# Reshaping a minibinder for an Acinetobacter ASCH domain-containing protein

Target, an ASCH domain-containing protein from Acinetobacter (possibly a single domain of it): MIACVMSHLSKYIQSILYPEQPSEYQIIDKEEKIKEWFDGDVQVIGKMSLFQFENGTMIRKIEEHDAVPIEIEACREHWISYEVVTHQNQSGNITPKRIQFNSECREAFWLKYFQDENV

Starting 64-residue minibinder: MSEKEELEEAERIQDEMWMKLHIMLHRANREGDEELAEIIEDLIEIVEDSKRPFYRLRKAIERQ

Predicted structure:
Amino acid sequence: MIACVMSHLSKYIQSILYPEQPSEYQIIDKEEKIKEWFDGDVQVIGKMSLFQFENGTMIRKIEEHDAVPIEIEACREHWISYEVVTHQNQSGNITPKRIQFNSECREAFWLKYFQDENV
Amino acid sequence: MSEKEELEEAERIQDEMWMKLHIMLHRANREGDEELAEIIEDLIEIVEDSKRPFYRLRKAIERQ
């Protein structure tokens, strides 16, 4: 038996990606930090975002991609991760506590699946 | 190329396994099976840790 209400991380990610749509989870603050580095010969651009939600949840989003864009790739490599950082004011657990995608296409697929889930 | 095709298949299998594990995790959590959820989370972490090595392998093959 679950002692607290479980919520799915995808709902938080939907709020992050589509802030103009109605959402069960409201973002009240966002901080960003951009870094650049080399991975061998390749220049990488990284972005760390920290999202604070009204219910006290904080989610860290980290993105990495090569600095040279390739316009013809439909599912270009774009490393995206989300991690739940704190549960200070939450009434339930969030699952999964972290997720990593290696493209926006895989992010979209995963989100779509869990949006339309049957219980 | 046979080597490139084998890599693409391995990457597809890895992605399928990753997705199935997430589906299993969701079910385990909704059913309150905490022990099963913990095991599945461990497996997902292993699969996600393999994504960077697969990327490095693909880059090495593409340099040939």

The binder's first helix lies against a target helix bearing R106, F109, W110, Y113 and F114, and extends toward the target's T95 and H8. Its second helix faces target strands carrying E64, W79, R98 and Q100.

All structures and outcomes here are model predictions, not experimental results. Each trial modifies the reference, the best design so far, and is compared with it.

## Trial 1: Position 52

R to W at position 52, in helix 2, has this predicted consequence for complex formation: a loss. Arginine forms a salt bridge with the target's E64 and rests against its W79. Tryptophan cannot supply that charge, a plausible reason why the variant has no reliable docked structure.

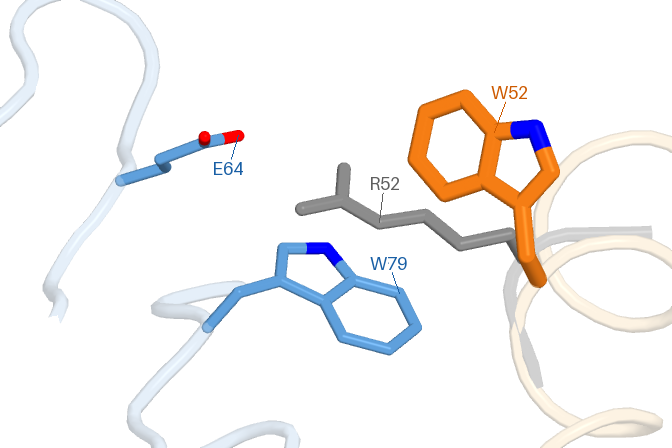
R to W at position 52 beside target E64 and W79, with the old side chain gray, the new orange and target residues blue. These views use one predicted model apiece and draw its polar contacts as dashes; the text counts only contacts that most of the models share.

## Trial 2: Position 30

With R to A at position 30, in helix 1, predicted binding appears unaffected. Arginine touches the target's V119, while alanine makes no lasting contact, so this peripheral interaction seems dispensable. The reference keeps R30.

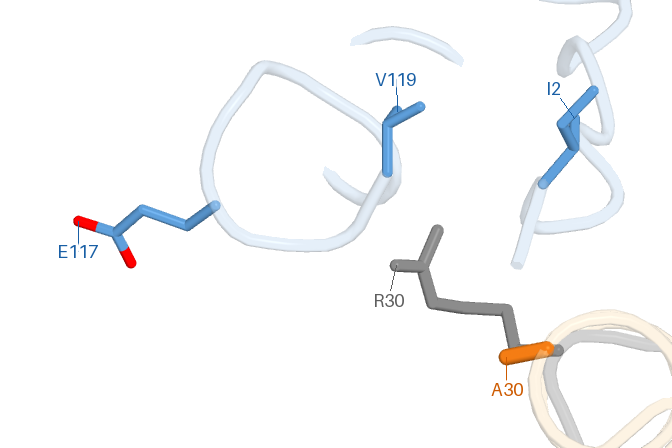
R to A at position 30, with target I2, E117 and V119.

## Trial 3: Position 23

I to L at position 23, in helix 1, seems to diminish predicted affinity. Isoleucine sits against the target's Y113, whereas the leucine variant cannot be placed with confidence. Both side chains are hydrophobic and equal in size, so shape may matter here.

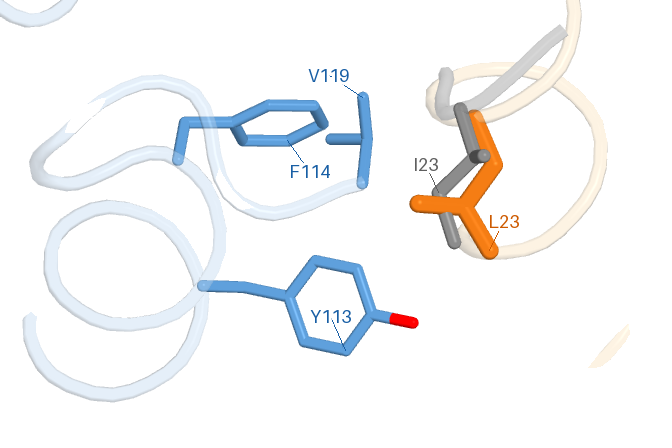
I to L at position 23, with target Y113, F114 and V119.

## Trial 4: Positions 48 and 52

If helix 2 takes on E to R at position 48 and R to P at position 52, engagement is predicted to be severely impaired. The original residues form salt bridges with the target's R98 and E64, respectively. The variant's placement is uncertain. Arginine could repel R98, and proline could distort the helix.

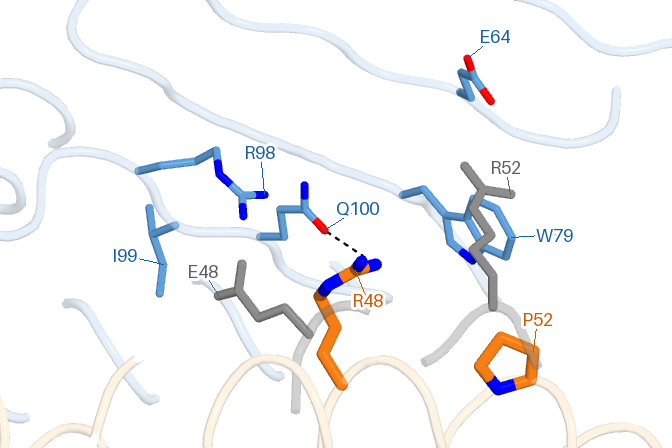
E to R at position 48 and R to P at position 52, with target E64, W79, R98 and Q100.

## Trial 5: Position 51

With K to L at position 51, in helix 2, the binder is predicted to far outperform the reference. Leucine gives up lysine's hydrogen bond to the target's Q100 backbone but still lies against W79, an aromatic surface that probably suits a nonpolar neighbor. Elsewhere, binder H22 and E41 gain hydrogen bonds to target W110 and T95. This design becomes the reference.

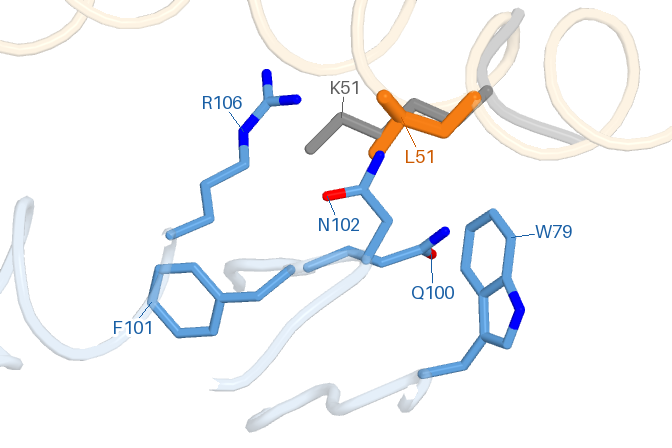
K to L at position 51, with target W79, Q100 and N102.

## Trial 6: Position 51

For L to I at position 51, the computed consequence is a large loss. Isoleucine still touches the target's W79, but the hydrogen bonds from binder H22 and E41 disappear. Hydrophobicity alone seems insufficient, and branching close to the backbone may shift how the binder sits.

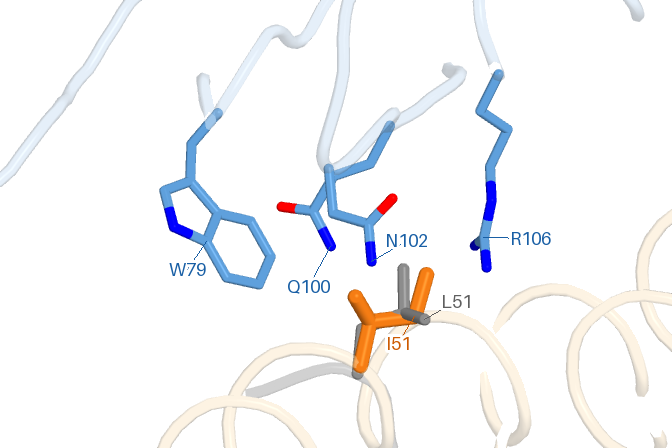
L to I at position 51, with target W79, Q100 and N102.

## Trial 7: Positions 48 and 52

In the presence of E to A at position 48 and R to V at position 52, modelled binding appears greatly diminished. No dependable binding mode emerges. Neither small, nonpolar side chain can pair with the target's E64 as arginine does, or is likely to match glutamate's reach across I99 and Q100.

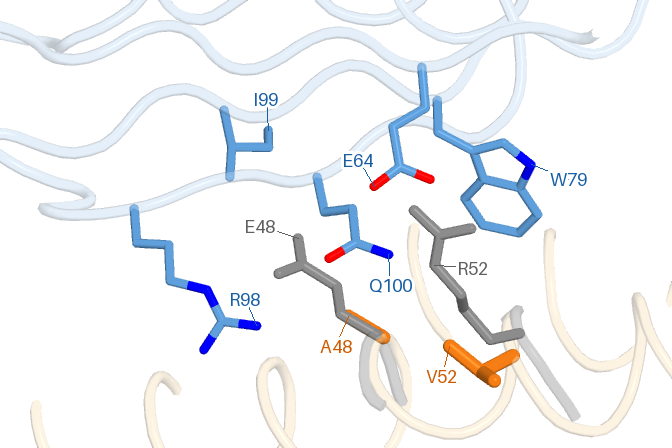
E to A at position 48 and R to V at position 52, overlaid on the reference pose, with target E64, W79, I99 and Q100.

## Trial 8: Position 51

L to A at position 51 seems to lower predicted affinity. Alanine still meets the target's W79 but presumably covers less of it, and binder E41 loses its hydrogen bond to target T95. Alanine costs less than isoleucine, suggesting that an underfilled space is easier to tolerate than an awkward shape.

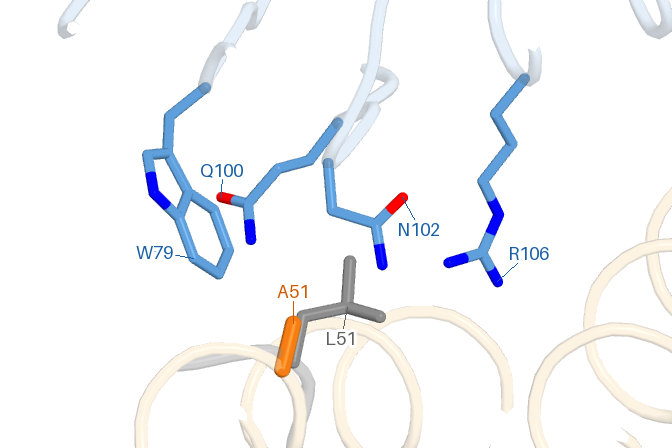
L to A at position 51, with target W79, Q100 and N102.

## Trial 9: Positions 25 and 29

If helix 1 takes on L to N at position 25 and N to M at position 29, engagement is expected to be enhanced. Position 25 trades contact with the target's P96 for a hydrogen bond to T95, taking over the role of binder N29. The long, flexible methionine spreads over target M6, S7, H8 and T95. The substitutions may work as a pair, and both enter the new reference.

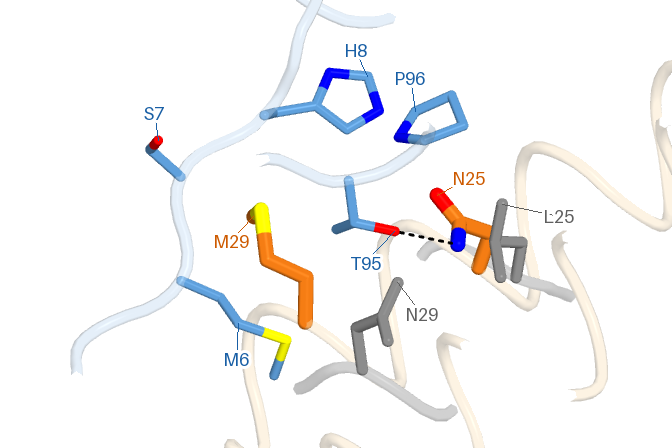
L to N at position 25 and N to M at position 29, with target M6, S7, H8, T95 and P96.

## Trial 10: Positions 22, 30, 33 and 34

With H to L at position 22, R to H at 30, D to W at 33 and E to L at 34, the binder is predicted to fall far below the reference. Its orientation becomes uncertain. Binder R30 and the loop residue D33 only graze the target, but H22 (helix 1) and E34 (helix 2) hydrogen-bond to target W110 and N93. Leucine side chains cannot do so, though no single substitution can be blamed.

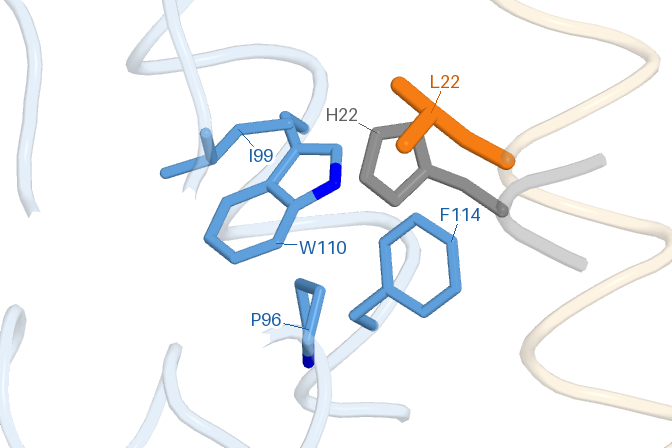
H to L at position 22, with target I99, W110 and F114.

## Trial 11: Positions 29 and 45

M to R at position 29 and E to K at position 45 have a joint predicted consequence: a large loss. Of methionine's target partners, arginine keeps only T95, and binder N25 loses its hydrogen bond there. In helix 2, lysine drops glutamate's contact with the target's R98, perhaps through repulsion. Either substitution could be responsible.

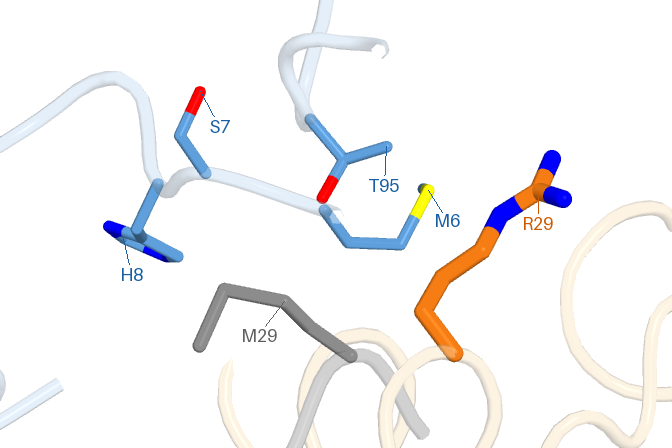
M to R at position 29, with target M6, S7, H8 and T95.

## Trial 12: Position 34

With E to K at position 34, computed binding appears essentially unchanged. Lysine loses the hydrogen bond to the target's N93 but still leans on M6, so neither that bond nor the negative charge seems essential. The reference keeps E34.

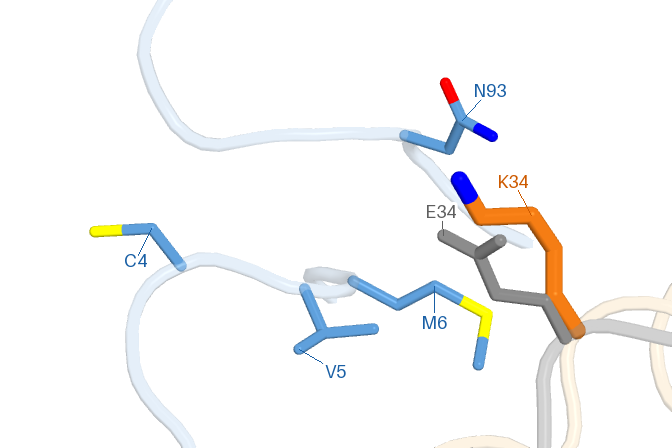
E to K at position 34, with target M6 and N93.

## Trial 13: Position 52

R to M at position 52 seems to diminish predicted affinity sharply, leaving no trustworthy model of the complex. Methionine is long and flexible like arginine but uncharged, which points to the salt bridge with the target's E64 as the missing ingredient.

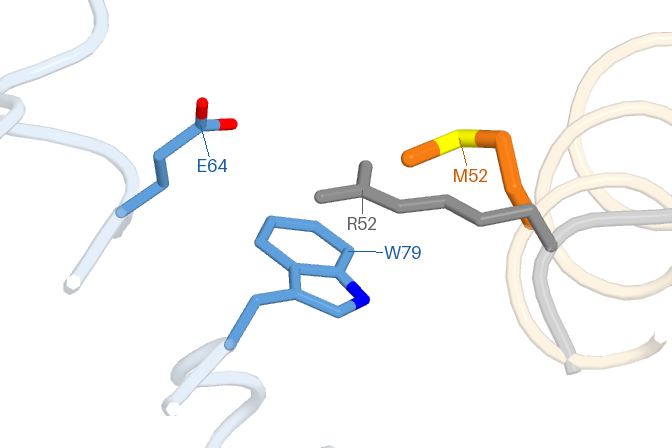
R to M at position 52, with target E64 and W79.

## Trial 14: Position 28

If helix 1 takes on A to K at position 28, engagement is predicted to be impaired. Alanine only brushes the target's M6, and lysine finds no consistent partner. The contacts do not explain this result.

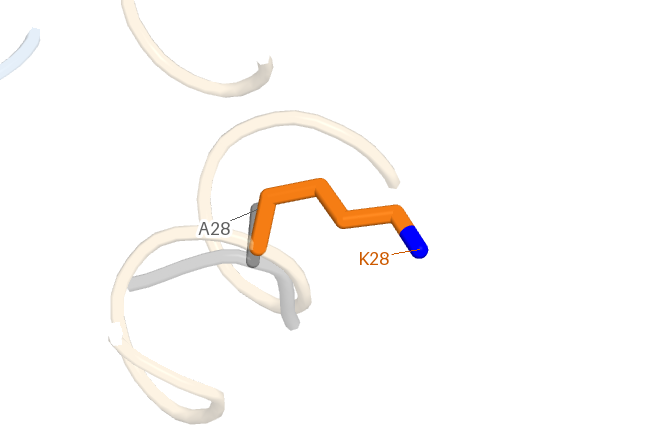
A to K at position 28, with no target residue near enough to draw.

## Trial 15: Positions 26, 37, 45 and 55

With H to Y at position 26, A to T at 37, E to D at 45 and Y to S at 55, the binder is predicted to outperform the reference. In helix 1, the larger tyrosine keeps the target's H8 and F114 and adds E117. In helix 2, threonine adds target T95 to M6, the shorter aspartate nearly lets go of R98, and serine hydrogen-bonds to E77 while still touching W79.

Binder Q14, D49 and K59 also gain polar contacts with target R106, Q100 and E77, respectively. The credit cannot be divided, and all four substitutions enter the new reference.

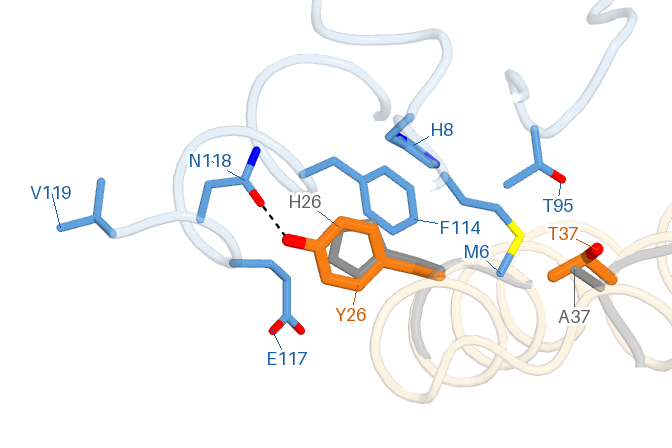
H to Y at position 26 and A to T at position 37, with target M6, H8, T95, F114 and E117.

## Trial 16: Positions 23 and 52

For I to V at position 23 with R to K at position 52, the predicted consequence is no clear difference. Valine, branched near the backbone like isoleucine, keeps the target's Y113 and adds V119. Lysine preserves both the E64 salt bridge and the W79 contact, supporting a need for positive charge. The reference stays unchanged.

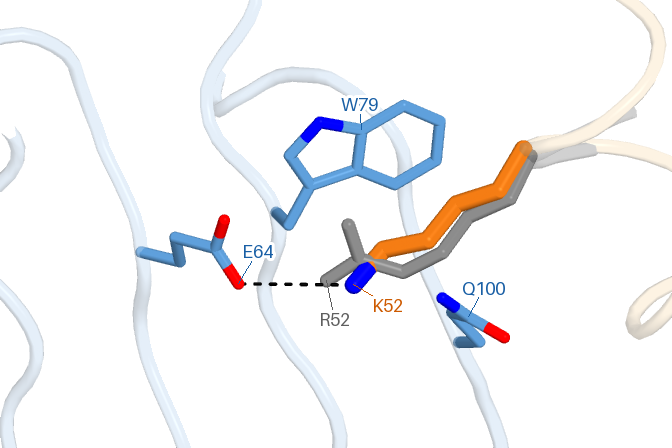
R to K at position 52, with target E64, W79 and Q100.

## Trial 17: Positions 22 and 52

In the presence of H to Q at position 22 and R to M at position 52, modelled binding appears much diminished. Glutamine keeps the hydrogen bond to the target's W110 but loses histidine's contacts with I99 and F114. Methionine touches W79 without pairing with E64. Because methionine alone was already costly in trial 13, glutamine's share is unclear.

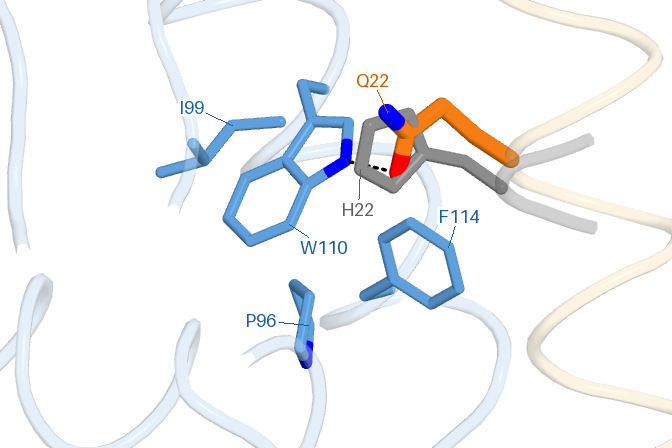
H to Q at position 22, with target I99, W110 and F114.

## Trial 18: Positions 14, 19, 33 and 48

Q to E at position 14, M to L at 19, D to V at 33 and E to D at 48 together seem to reduce predicted affinity greatly. In helix 1, glutamate loses glutamine's hydrogen bond to the target's R106. Leucine retains only F109 of the aromatic cluster that methionine spans. The loop valine finds no lasting partner, and the shorter aspartate scarcely reaches target Q100. Lost reach at 19 and 48 is a plausible but unproven cause.

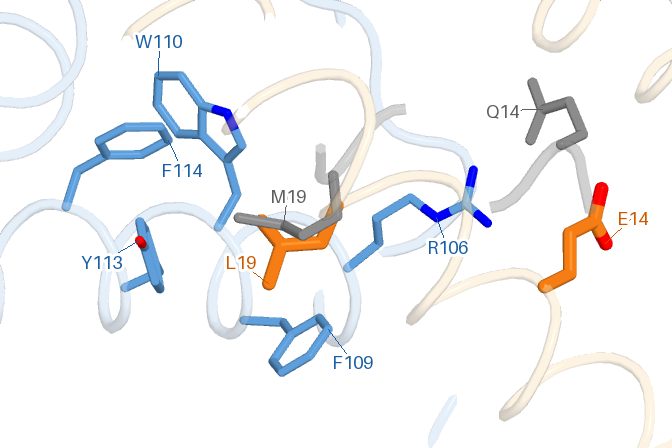
M to L at position 19 and Q to E at position 14, with target R106, F109, W110, Y113 and F114.

## Trial 19: Positions 15, 22, 34 and 48

If the binder takes on D to K at position 15, H to Q at 22, E to K at 34 and E to L at 48, engagement is predicted to be strongly impaired. In helix 1, lysine replaces a salt bridge to the target's R106 with a like charge, and glutamine loses target I99. Leucine stays against the target strand but cannot make glutamate's hydrogen bond to the Q100 backbone. Binder K34, neutral in trial 12, is the least likely cause.

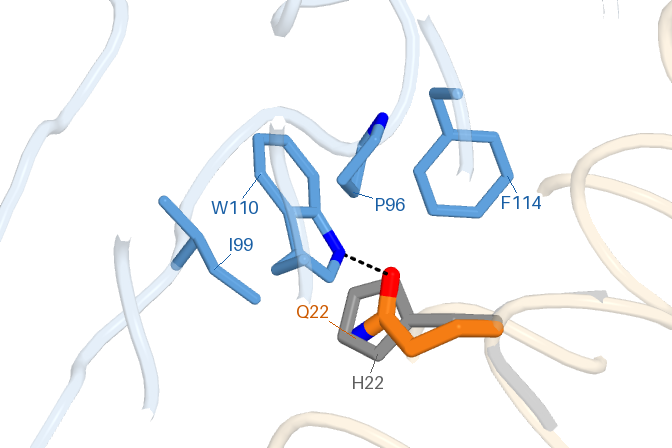
H to Q at position 22, with target I99, W110 and F114.

## The final design

The best design comes from trial 15 and also carries the substitutions of trials 5 and 9. It is predicted to bind far better than the start, with a confidently modelled interface.

Final sequence: MSEKEELEEAERIQDEMWMKLHIMNYRAMREGDEELTEIIEDLIDIVEDSLRPFSRLRKAIERQ

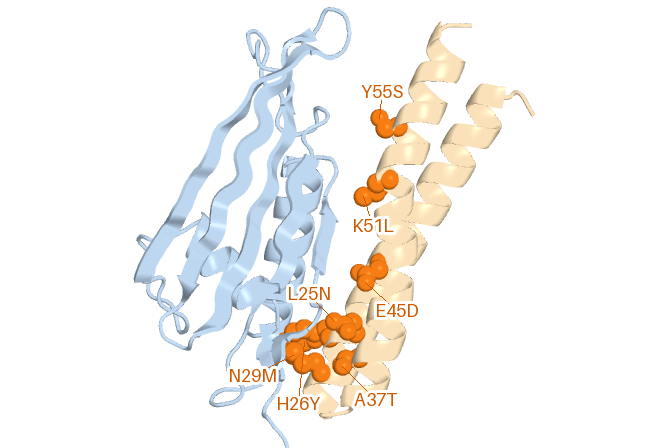
The final complex, with the target pale blue, the binder pale orange and side chains that differ from the start as orange spheres.

## What this target wants

The clearest preferences lie around the target's W79 and E64. The predictions favor leucine at binder position 51, over lysine, alanine or isoleucine, and a positive charge at 52, either arginine or lysine.

Against the target's aromatic helix, the favored design retains W18, M19 and H22, with isoleucine or valine rather than leucine at 23. It also keeps acidic D15 facing target R106, and E48 reaching the Q100 backbone. Support for M19, H22, D15 and E48 comes only from combined substitutions.

Toward the target's M6, H8 and T95, the predictions favor polar N25 paired with flexible, nonpolar M29. Binder Y26, T37, D45 and S55 are favored as a group, while positions 30 and 34 appear forgiving.

The predictions argue against neutral residues at 52 and lysine at 28. More tentatively, they discourage shortening the side chain at 48 or placing positive charge opposite the target's R98 or R106.